Mutating a nanobody against a Bacteroidota DUF2267 protein

The target is a DUF2267 domain-containing protein from a Bacteroidota bacterium, or possibly one domain of it: MQAFSSKPLTMINAFEKHCQEANRFIKNLAMQLGTPDDTDHAVRVLRCVFIALRRTLIPDESLHIISQLPLVLKGIYVDGWDINEPLCEAQTFDEFLFDIRNNTETSAGSDFANDELARKKITVIFNALKEFVSEGELDHVRDDLPKEIAELV

The starting binder is a nanobody (VHH): QVQLQESGGGLVQAGGSLRLSCAASGNILSINRGGWYRQAPGKEREFVAGIIWDGSTYYADSVKGRFTISRDNAKNTVYLQMNSLKPEDTAVYYCAVGVLGADNPRRYQIYWGQGTQVTVSS

Computed backbone of the complex, before any changes:
């Protein structure tokens, strides 16, 4: 009976480890955003900033960022990406914020409704990326971004 | 090369309706996305409604169910239908559009309107 009652199904350890890393990062991000109990909001904000980044940066630069992200965050960055979609010619913070609010994420208008709060949220995301993205790569990102956005990185 | 003309603002009593229009003219291949923003005196400009390339629409919580954004690609115009207006909707409303010009069809540029006053009296 002992031998036959087989062990519980084991989870794939590599997948579980990646999910745990992502969960830790998102919980930390929610705290930095000032809403520690709202991890769904943290994911939405992260995704909106990622979408705006991939629309503003040339694809090569996006790939450099992706290469340094944890596996789950790579997925968030690329999810729904149509490489044929036109890029944004954002030159100012207001133009970058326009692009965040006008993306495929249905809540972006709500999550980024206030300009002052939106700037703080974007800054929190950029600071959080420093956990994974090297300062050398962040320097390249700043060089590719308009000055007003680069100052937040 | 692109010019925006906003219209439809004015004075209206609480509970009333207005329709704002934002017509783009010039060397336009398409309107990739559009949005409406508003700024009340002494406050920062805030997002109201947006429409993107695939027709999906997005709204600030304060206007959901009352406002509807739409786009007419044949006229290169973005609209904001505002119903059940409240005094707190009083603001200057700005349209903004991301436009693909024939000269640069792979990168959209963002243009802002001059603003139109909406005043909702109690």
């Amino acid at each position: 009976m002992q031998a036959f009652s087989s062990k519980p199904l084991t989870m794939i350890n590599a997948f579980e480890k990646h999910c745990q890393e992502a969960n830790r990062f998102i919980k930390n991000l929610a705290m930095q955003l000032g809403t520690p109990d709202d991890t769904d909001h943290a994911v939405r904000v992260l995704r909106c900033v990622f979408i705006a980044l991939r629309r503003t940066l040339i694809p090569d630069e996006s790939l450099h960022i992706i290469s340094q992200l944890p596996l789950v965050l790579k997925g968030i960055y690329v999810d729904g990406w149509d490489i044929n979609e036109p890029l944004c010619e954002a030159q100012t913070f207001d133009e970058f914020l326009f692009d965040i609010r006008n993306n495929t994420e249905t809540s972006a208008g709500s999550d980024f409704a206030n300009d002052e709060l939106a700037r703080k949220k974007i800054t929190v995301i950029f600071n959080a990326l420093k956990e994974f993205v090297s300062e050398g790569e962040l320097d390249h990102v700043r060089d590719d971004l308009p000055k007003e956005i680069a100052e937040l990185v | 090369q692109v010019q925006l003309q906003e219209s439809g603002g004015g004075l209206v009593q609480a509970g009333g309706s207005l329709r704002l229009s934002c017509a783009a003219s010039g060397n336009i291949l398409s309107i990739n996305r559009g949005g409406w923003y508003r700024q009340a005196p002494g406050k920062e400009r805030e997002f109201v409604a947006g429409i993107i390339w695939d027709g999906s629409t997005y709204y600030a919580d304060s206007v959901k169910g009352r406002f509807t954004i739409s786009r007419d690609n044949a006229k290169n115009t973005v609209y904001l239908q505002m119903n059940s207006l409240k005094p707190e909707d009083t603001a200057v409303y700005y349209c903004a559009v991301g436009v693909l010009g024939a000269d640069n069809p792979r990168r959209y540029q963002i243009y802002w309107g001059q603003g139109t006053q909406v005043t909702v009296s109690s």

The site combines a target loop at Glu85 to Glu89, a helix bearing Phe98 and Asp99, and the stretch from Asn102 to Glu116. The binder's CDR3 runs along the loop, CDR1 and CDR2 gather around target Asn102, and framework residues add further contacts. Numbering is sequential along each chain and follows no antibody scheme. All structures and outcomes here come from computation, not experiment. Each design is compared with the baseline, the best sequence so far.

Tyr108→Asn/Gln109→Phe, in CDR3, is far inferior by the score. In the baseline, binder Tyr108 rests against target Arg55 and Pro86 to Cys88, hydrogen-bonds to Asp99, and pairs its backbone with Leu87 and Glu89. Binder Gln109 lies against target Glu89. The mutant has no reliable pose. Losing the aromatic ring is a plausible cause, but the mutations cannot be separated.

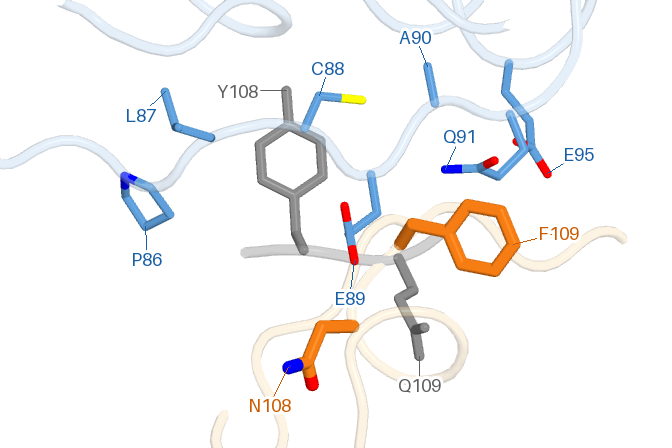
Tyr108→Asn/Gln109→Phe is overlaid on the baseline pose, with old side chains gray, new ones orange, and target residues, including Pro86 to Glu89, blue. Each close-up shows one of several predicted models, with close polar atoms joined by dashes; the description keeps to bonds found in a majority of the models.

Tyr108→Arg alone is also far inferior by the score. The model cannot place this binder with confidence. Arginine is long and can donate hydrogen bonds, but it probably fills the tyrosine's space poorly, and it would bring a positive charge near target Arg55.

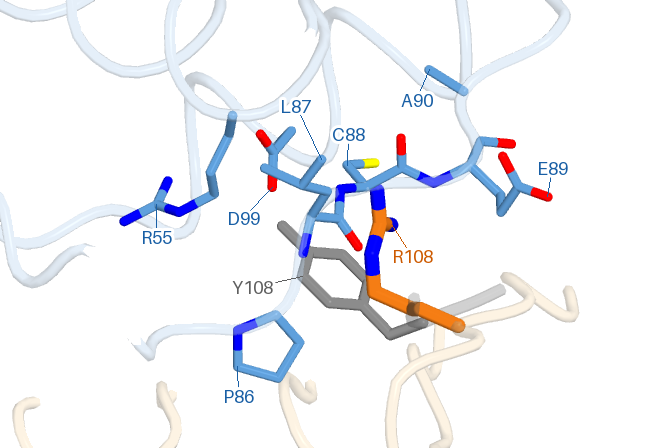
Tyr108→Arg is overlaid on the baseline pose beside target Arg55, Pro86 to Ala90 and Asp99.

Tyr58→Phe/Arg106→Leu scores about level with the baseline and is not kept. In CDR2, Phe58 covers target Asn103, Thr104 and Thr106 as the tyrosine does, suggesting that the hydroxyl adds little here. In CDR3, position 106 bonds to target Leu87 backbone to backbone, which leucine can do as well as arginine.

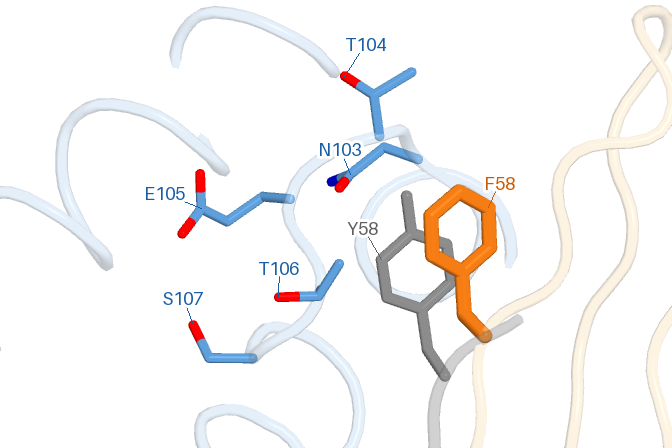
Tyr58→Phe is shown with target Asn103 to Ser107.

By the score, Arg107→Leu/Tyr108→Arg is far inferior. Binder Arg107 normally lies against target Leu87 and forms a salt bridge with Glu89. Leucine cannot make that bridge, and no dependable pose emerges. Since Tyr108→Arg is already very costly alone, this design says little about position 107.

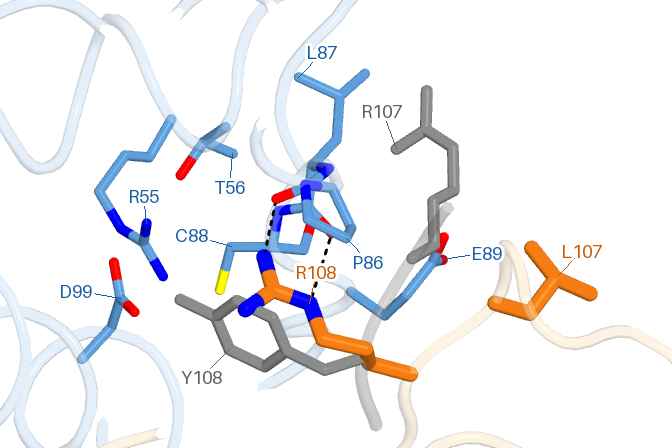
Arg107→Leu/Tyr108→Arg appears with target Arg55, Pro86 to Glu89 and Asp99.

Gly34→Ala, in CDR1, leaves the score essentially unchanged, so the glycine stays. Its backbone hydrogen-bonds to target Asn102, whereas alanine only grazes Phe98 and Asn102. There seems to be room for a methyl group, but no net reward for it.

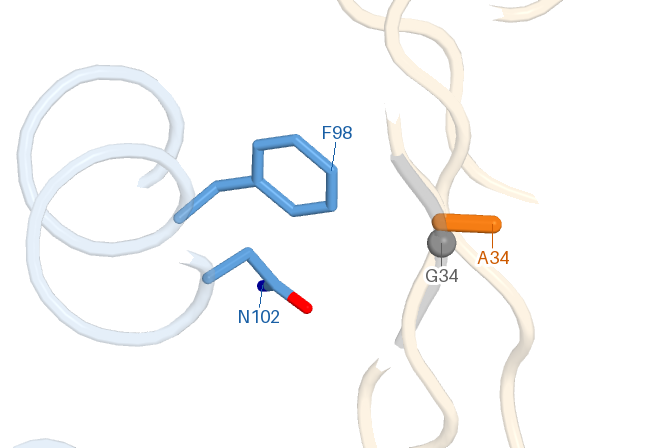
Gly34→Ala is shown with target Phe98 and Asn102.

Gly98→Lys, in CDR3, gives a far inferior score. The binder's glycine only brushes target Phe98, and the mutant's placement is uncertain. A residue with little contact need not have free space beside it: a long, charged chain here probably crowds the packing around the target's ring.

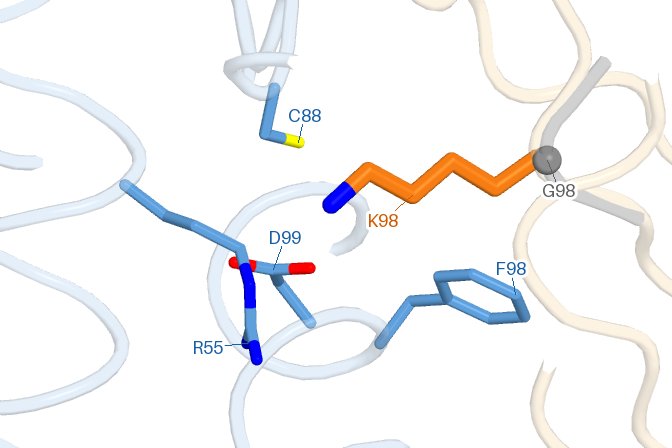
Gly98→Lys is overlaid on the baseline pose near target Arg55, Cys88, Phe98 and Asp99.

Leu100→Ile, also in CDR3, is comparable to the baseline by the score and is not adopted. Both isomers sit against target Pro86, so this hydrophobic contact appears indifferent to where the side chain branches.

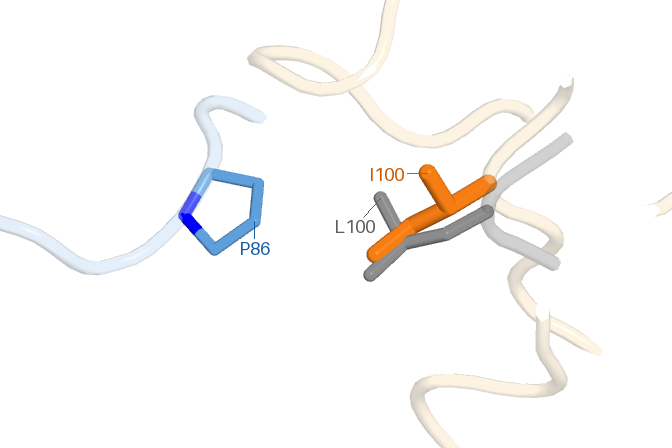
Leu100→Ile is shown beside target Pro86.

The design carrying Gly34→Arg/Asn104→Glu is far inferior by the score. In the baseline, binder Gly34 bonds to target Asn102, while Asn104 in CDR3 just reaches target Glu89. The mutant yields no trustworthy pose. Arginine may be too bulky where alanine fits, or the new glutamate may repel Glu89, or both.

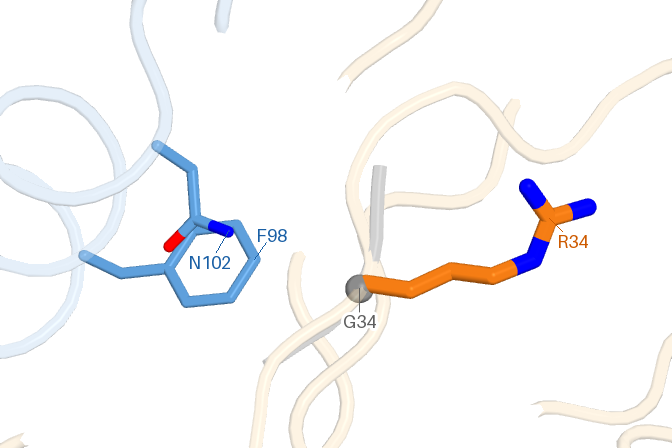
Gly34→Arg is overlaid on the baseline pose next to target Phe98 and Asn102.

Arg33→Leu/Tyr108→Phe likewise proves far inferior by the score. Although close to the like charge of target Arg55, binder Arg33 in CDR1 forms salt bridges with Glu85 and Asp99, leans on Phe98, and hydrogen-bonds to the backbone of Asn102. Leucine lacks the charge, and phenylalanine at 108 lacks the hydroxyl, so neither side chain could bond to target Asp99. That may explain the result, but the pose is unreliable and neither mutation is tested alone.

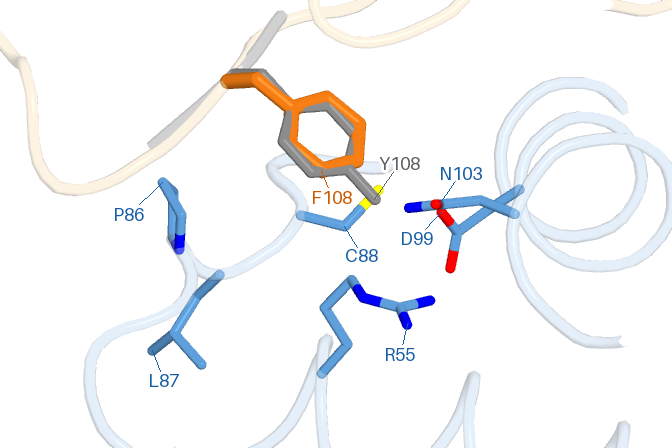
Tyr108→Phe appears with target Arg55, Pro86 to Cys88, Asp99 and Asn103.

Gln109→His is superior by the score and becomes the baseline. Histidine lies against target Glu89, as glutamine does. Elsewhere, framework Arg45 gains a salt bridge with target Asp115, and binder Tyr108 now presses against target Asp99. The local contact does not explain the gain, which may reflect a small shift in how the whole binder sits.

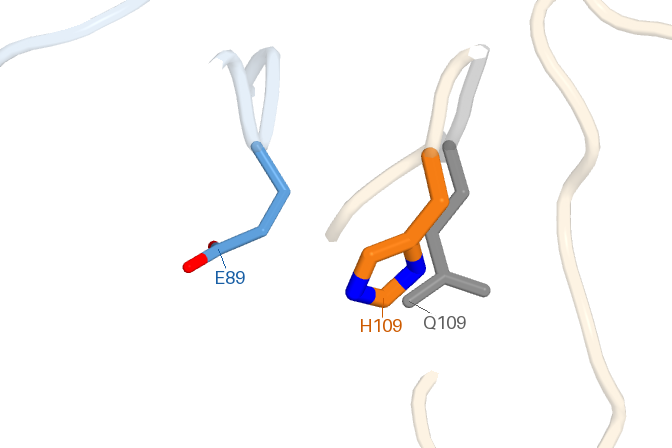
Gln109→His is shown beside target Glu89.

Added to His109, Tyr58→Gln/Ile110→Val is superior by the score, and both mutations are carried forward. Before the change, binder Tyr58 covers target Asn103 to Thr106 and, in that model, hydrogen-bonds to the backbone of Asn103 and Thr104. Gln58 keeps the contact with target Thr106 and bonds to the backbone of Asn103, Glu105, Ala108 and Gly109. A flexible amide that both donates and accepts hydrogen bonds plausibly suits this exposed main chain.

In CDR3, the smaller Val110 retains isoleucine's contacts with target Glu95 and Phe98 but gives up Cys88. Binder Arg33, Phe47 and Tyr108 gain packing against target Asn102, Ala113 and Phe98, respectively, while hydrogen bonds to target Asn114, Glu85 and Arg55 disappear. Neither mutation can take sole credit.

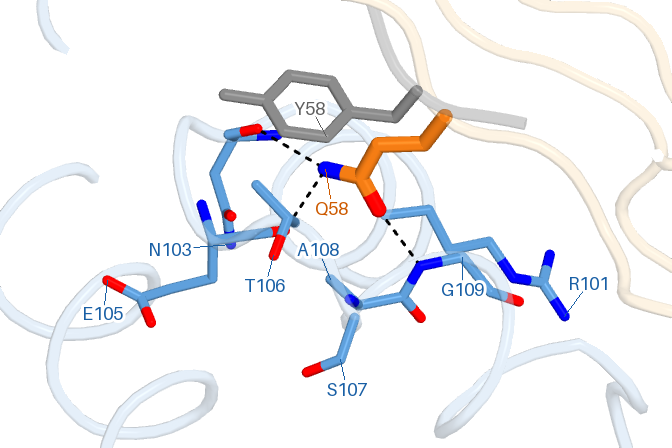
Tyr58→Gln is shown with target Arg101, Asn103 and Glu105 to Gly109.

On this baseline, Tyr108→Arg is again far inferior by the score. The tyrosine here nestles against target Leu87, Cys88, Phe98 and Asp99, still hydrogen-bonding to the loop backbone and Asp99. With arginine there is no convincing pose, so the gains elsewhere do not appear to make the ring dispensable.

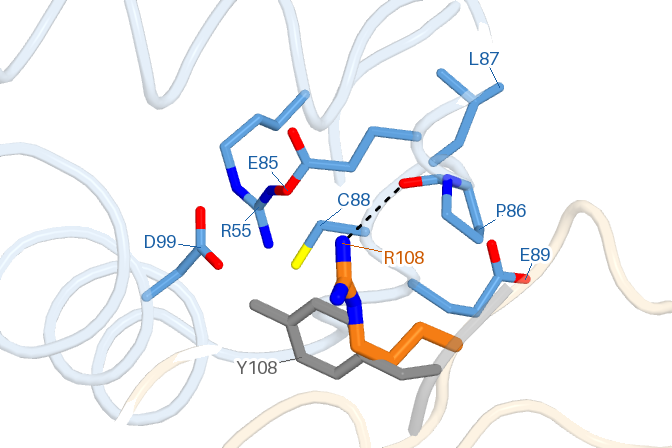
Tyr108→Arg appears with target Arg55, Glu85 to Glu89 and Asp99.

Gly35→Pro, in CDR1, produces a far inferior score. The glycine makes only glancing contact with target Phe98 and Asn102, and the mutant cannot be placed reliably. Proline restricts the backbone and removes its amide hydrogen, so it may distort the nanobody's own structure.

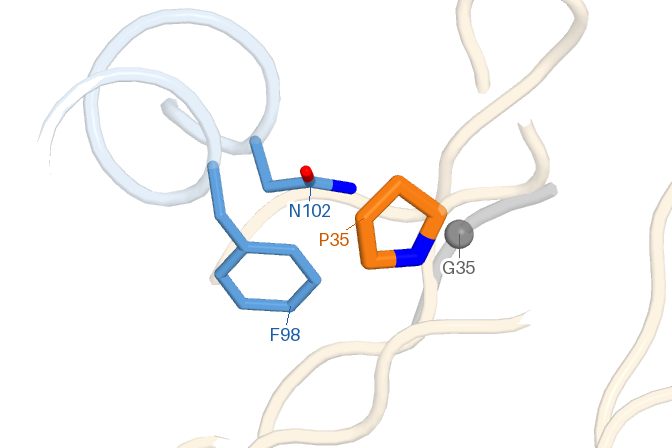
Gly35→Pro is overlaid on the baseline pose near target Phe98 and Asn102.

Ile52→Tyr/Leu100→Val is far inferior by the score. In CDR2, Tyr52 keeps isoleucine's contacts with target Asn102 to Thr104 and adds a hydrogen bond to the Asn103 backbone. Binder Val100 still meets target Pro86. Farther away, framework Phe47 loses its backbone bond and packing with target Ala113, and binder Tyr108 trades target Phe98 for Pro86. The larger ring may nudge the binder out of position, though the valine could also contribute. An added hydrogen bond does not guarantee a better design.

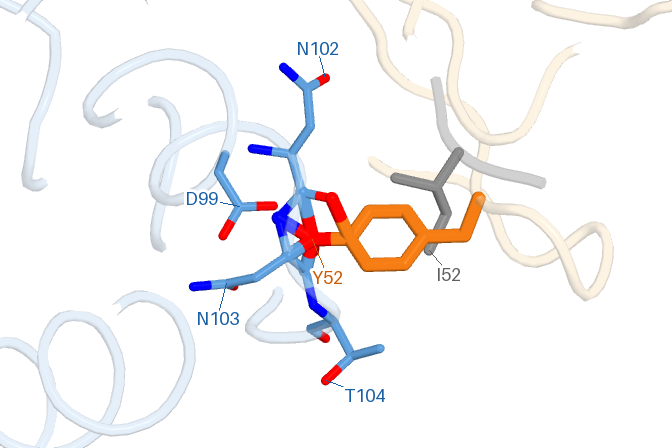
Ile52→Tyr is shown with target Asp99 and Asn102 to Thr104.

By the score, Ile51→Phe/Arg106→Ser is superior, and it becomes the baseline. Position 51 in CDR2 scarcely reaches target Asn102 with either side chain. Ser106 preserves the backbone bond to target Leu87 but loses the arginine's contacts with Ile83 and Asn84 seen in the previous baseline. These contacts do not account for the improvement, and neither mutation is isolated.

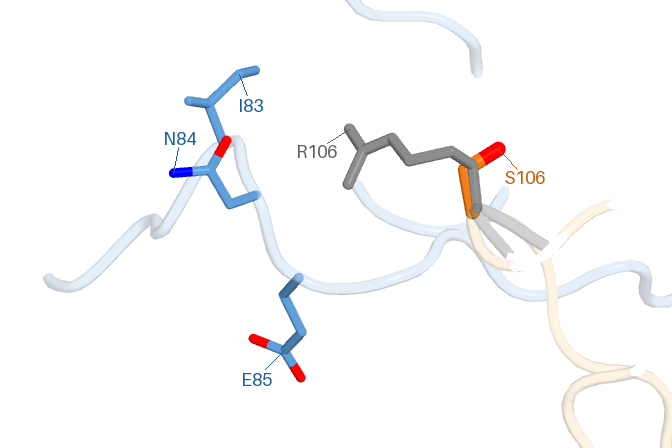
Arg106→Ser appears with target Ile83, Asn84 and Glu85.

The best design overall carries Ile51→Phe/Tyr58→Gln/Arg106→Ser/Gln109→His/Ile110→Val. It is far superior to the start by the score, and its interface is predicted with confidence.

Its sequence is: QVQLQESGGGLVQAGGSLRLSCAASGNILSINRGGWYRQAPGKEREFVAGFIWDGSTQYADSVKGRFTISRDNAKNTVYLQMNSLKPEDTAVYYCAVGVLGADNPSRYHVYWGQGTQVTVSS

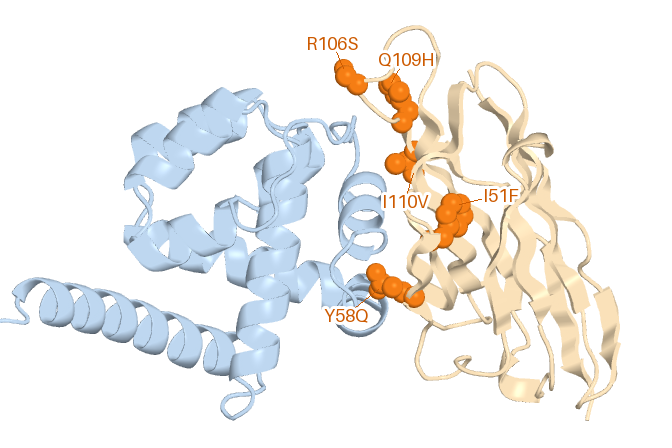
The final complex shows the target in pale blue and the binder in pale orange, with side chains that differ from the start as orange spheres.

Against this target, the predictions favor a CDR3 whose backbone at positions 106 and 108 pairs with target Leu87 and Glu89, with tyrosine at 108 to supply aromatic packing and a hydrogen bond to target Asp99. Binder Tyr37, Ala96 and Val110 help enclose target Phe98. Binder arginines meet the target's acids: Arg33 reaches Glu85 and Asp99, Arg107 reaches Glu89, and Arg45 reaches Asp94 and Asp115. Binder Phe47 and Ile52 provide hydrophobic packing along the stretch beyond target Phe98.

The predictions also favor histidine at binder position 109. Glutamine at 58, bonding to exposed target backbone, is favored together with valine at 110, as is phenylalanine at 51 together with serine at 106. Position 100 accepts leucine or isoleucine, and position 34 glycine or alanine. The clearest changes to avoid are arginine at 108, lysine at 98 and proline at 35. Bulky residues at 34 or 52 and the loss of Arg33 also look unfavorable, although that evidence comes only from paired mutations.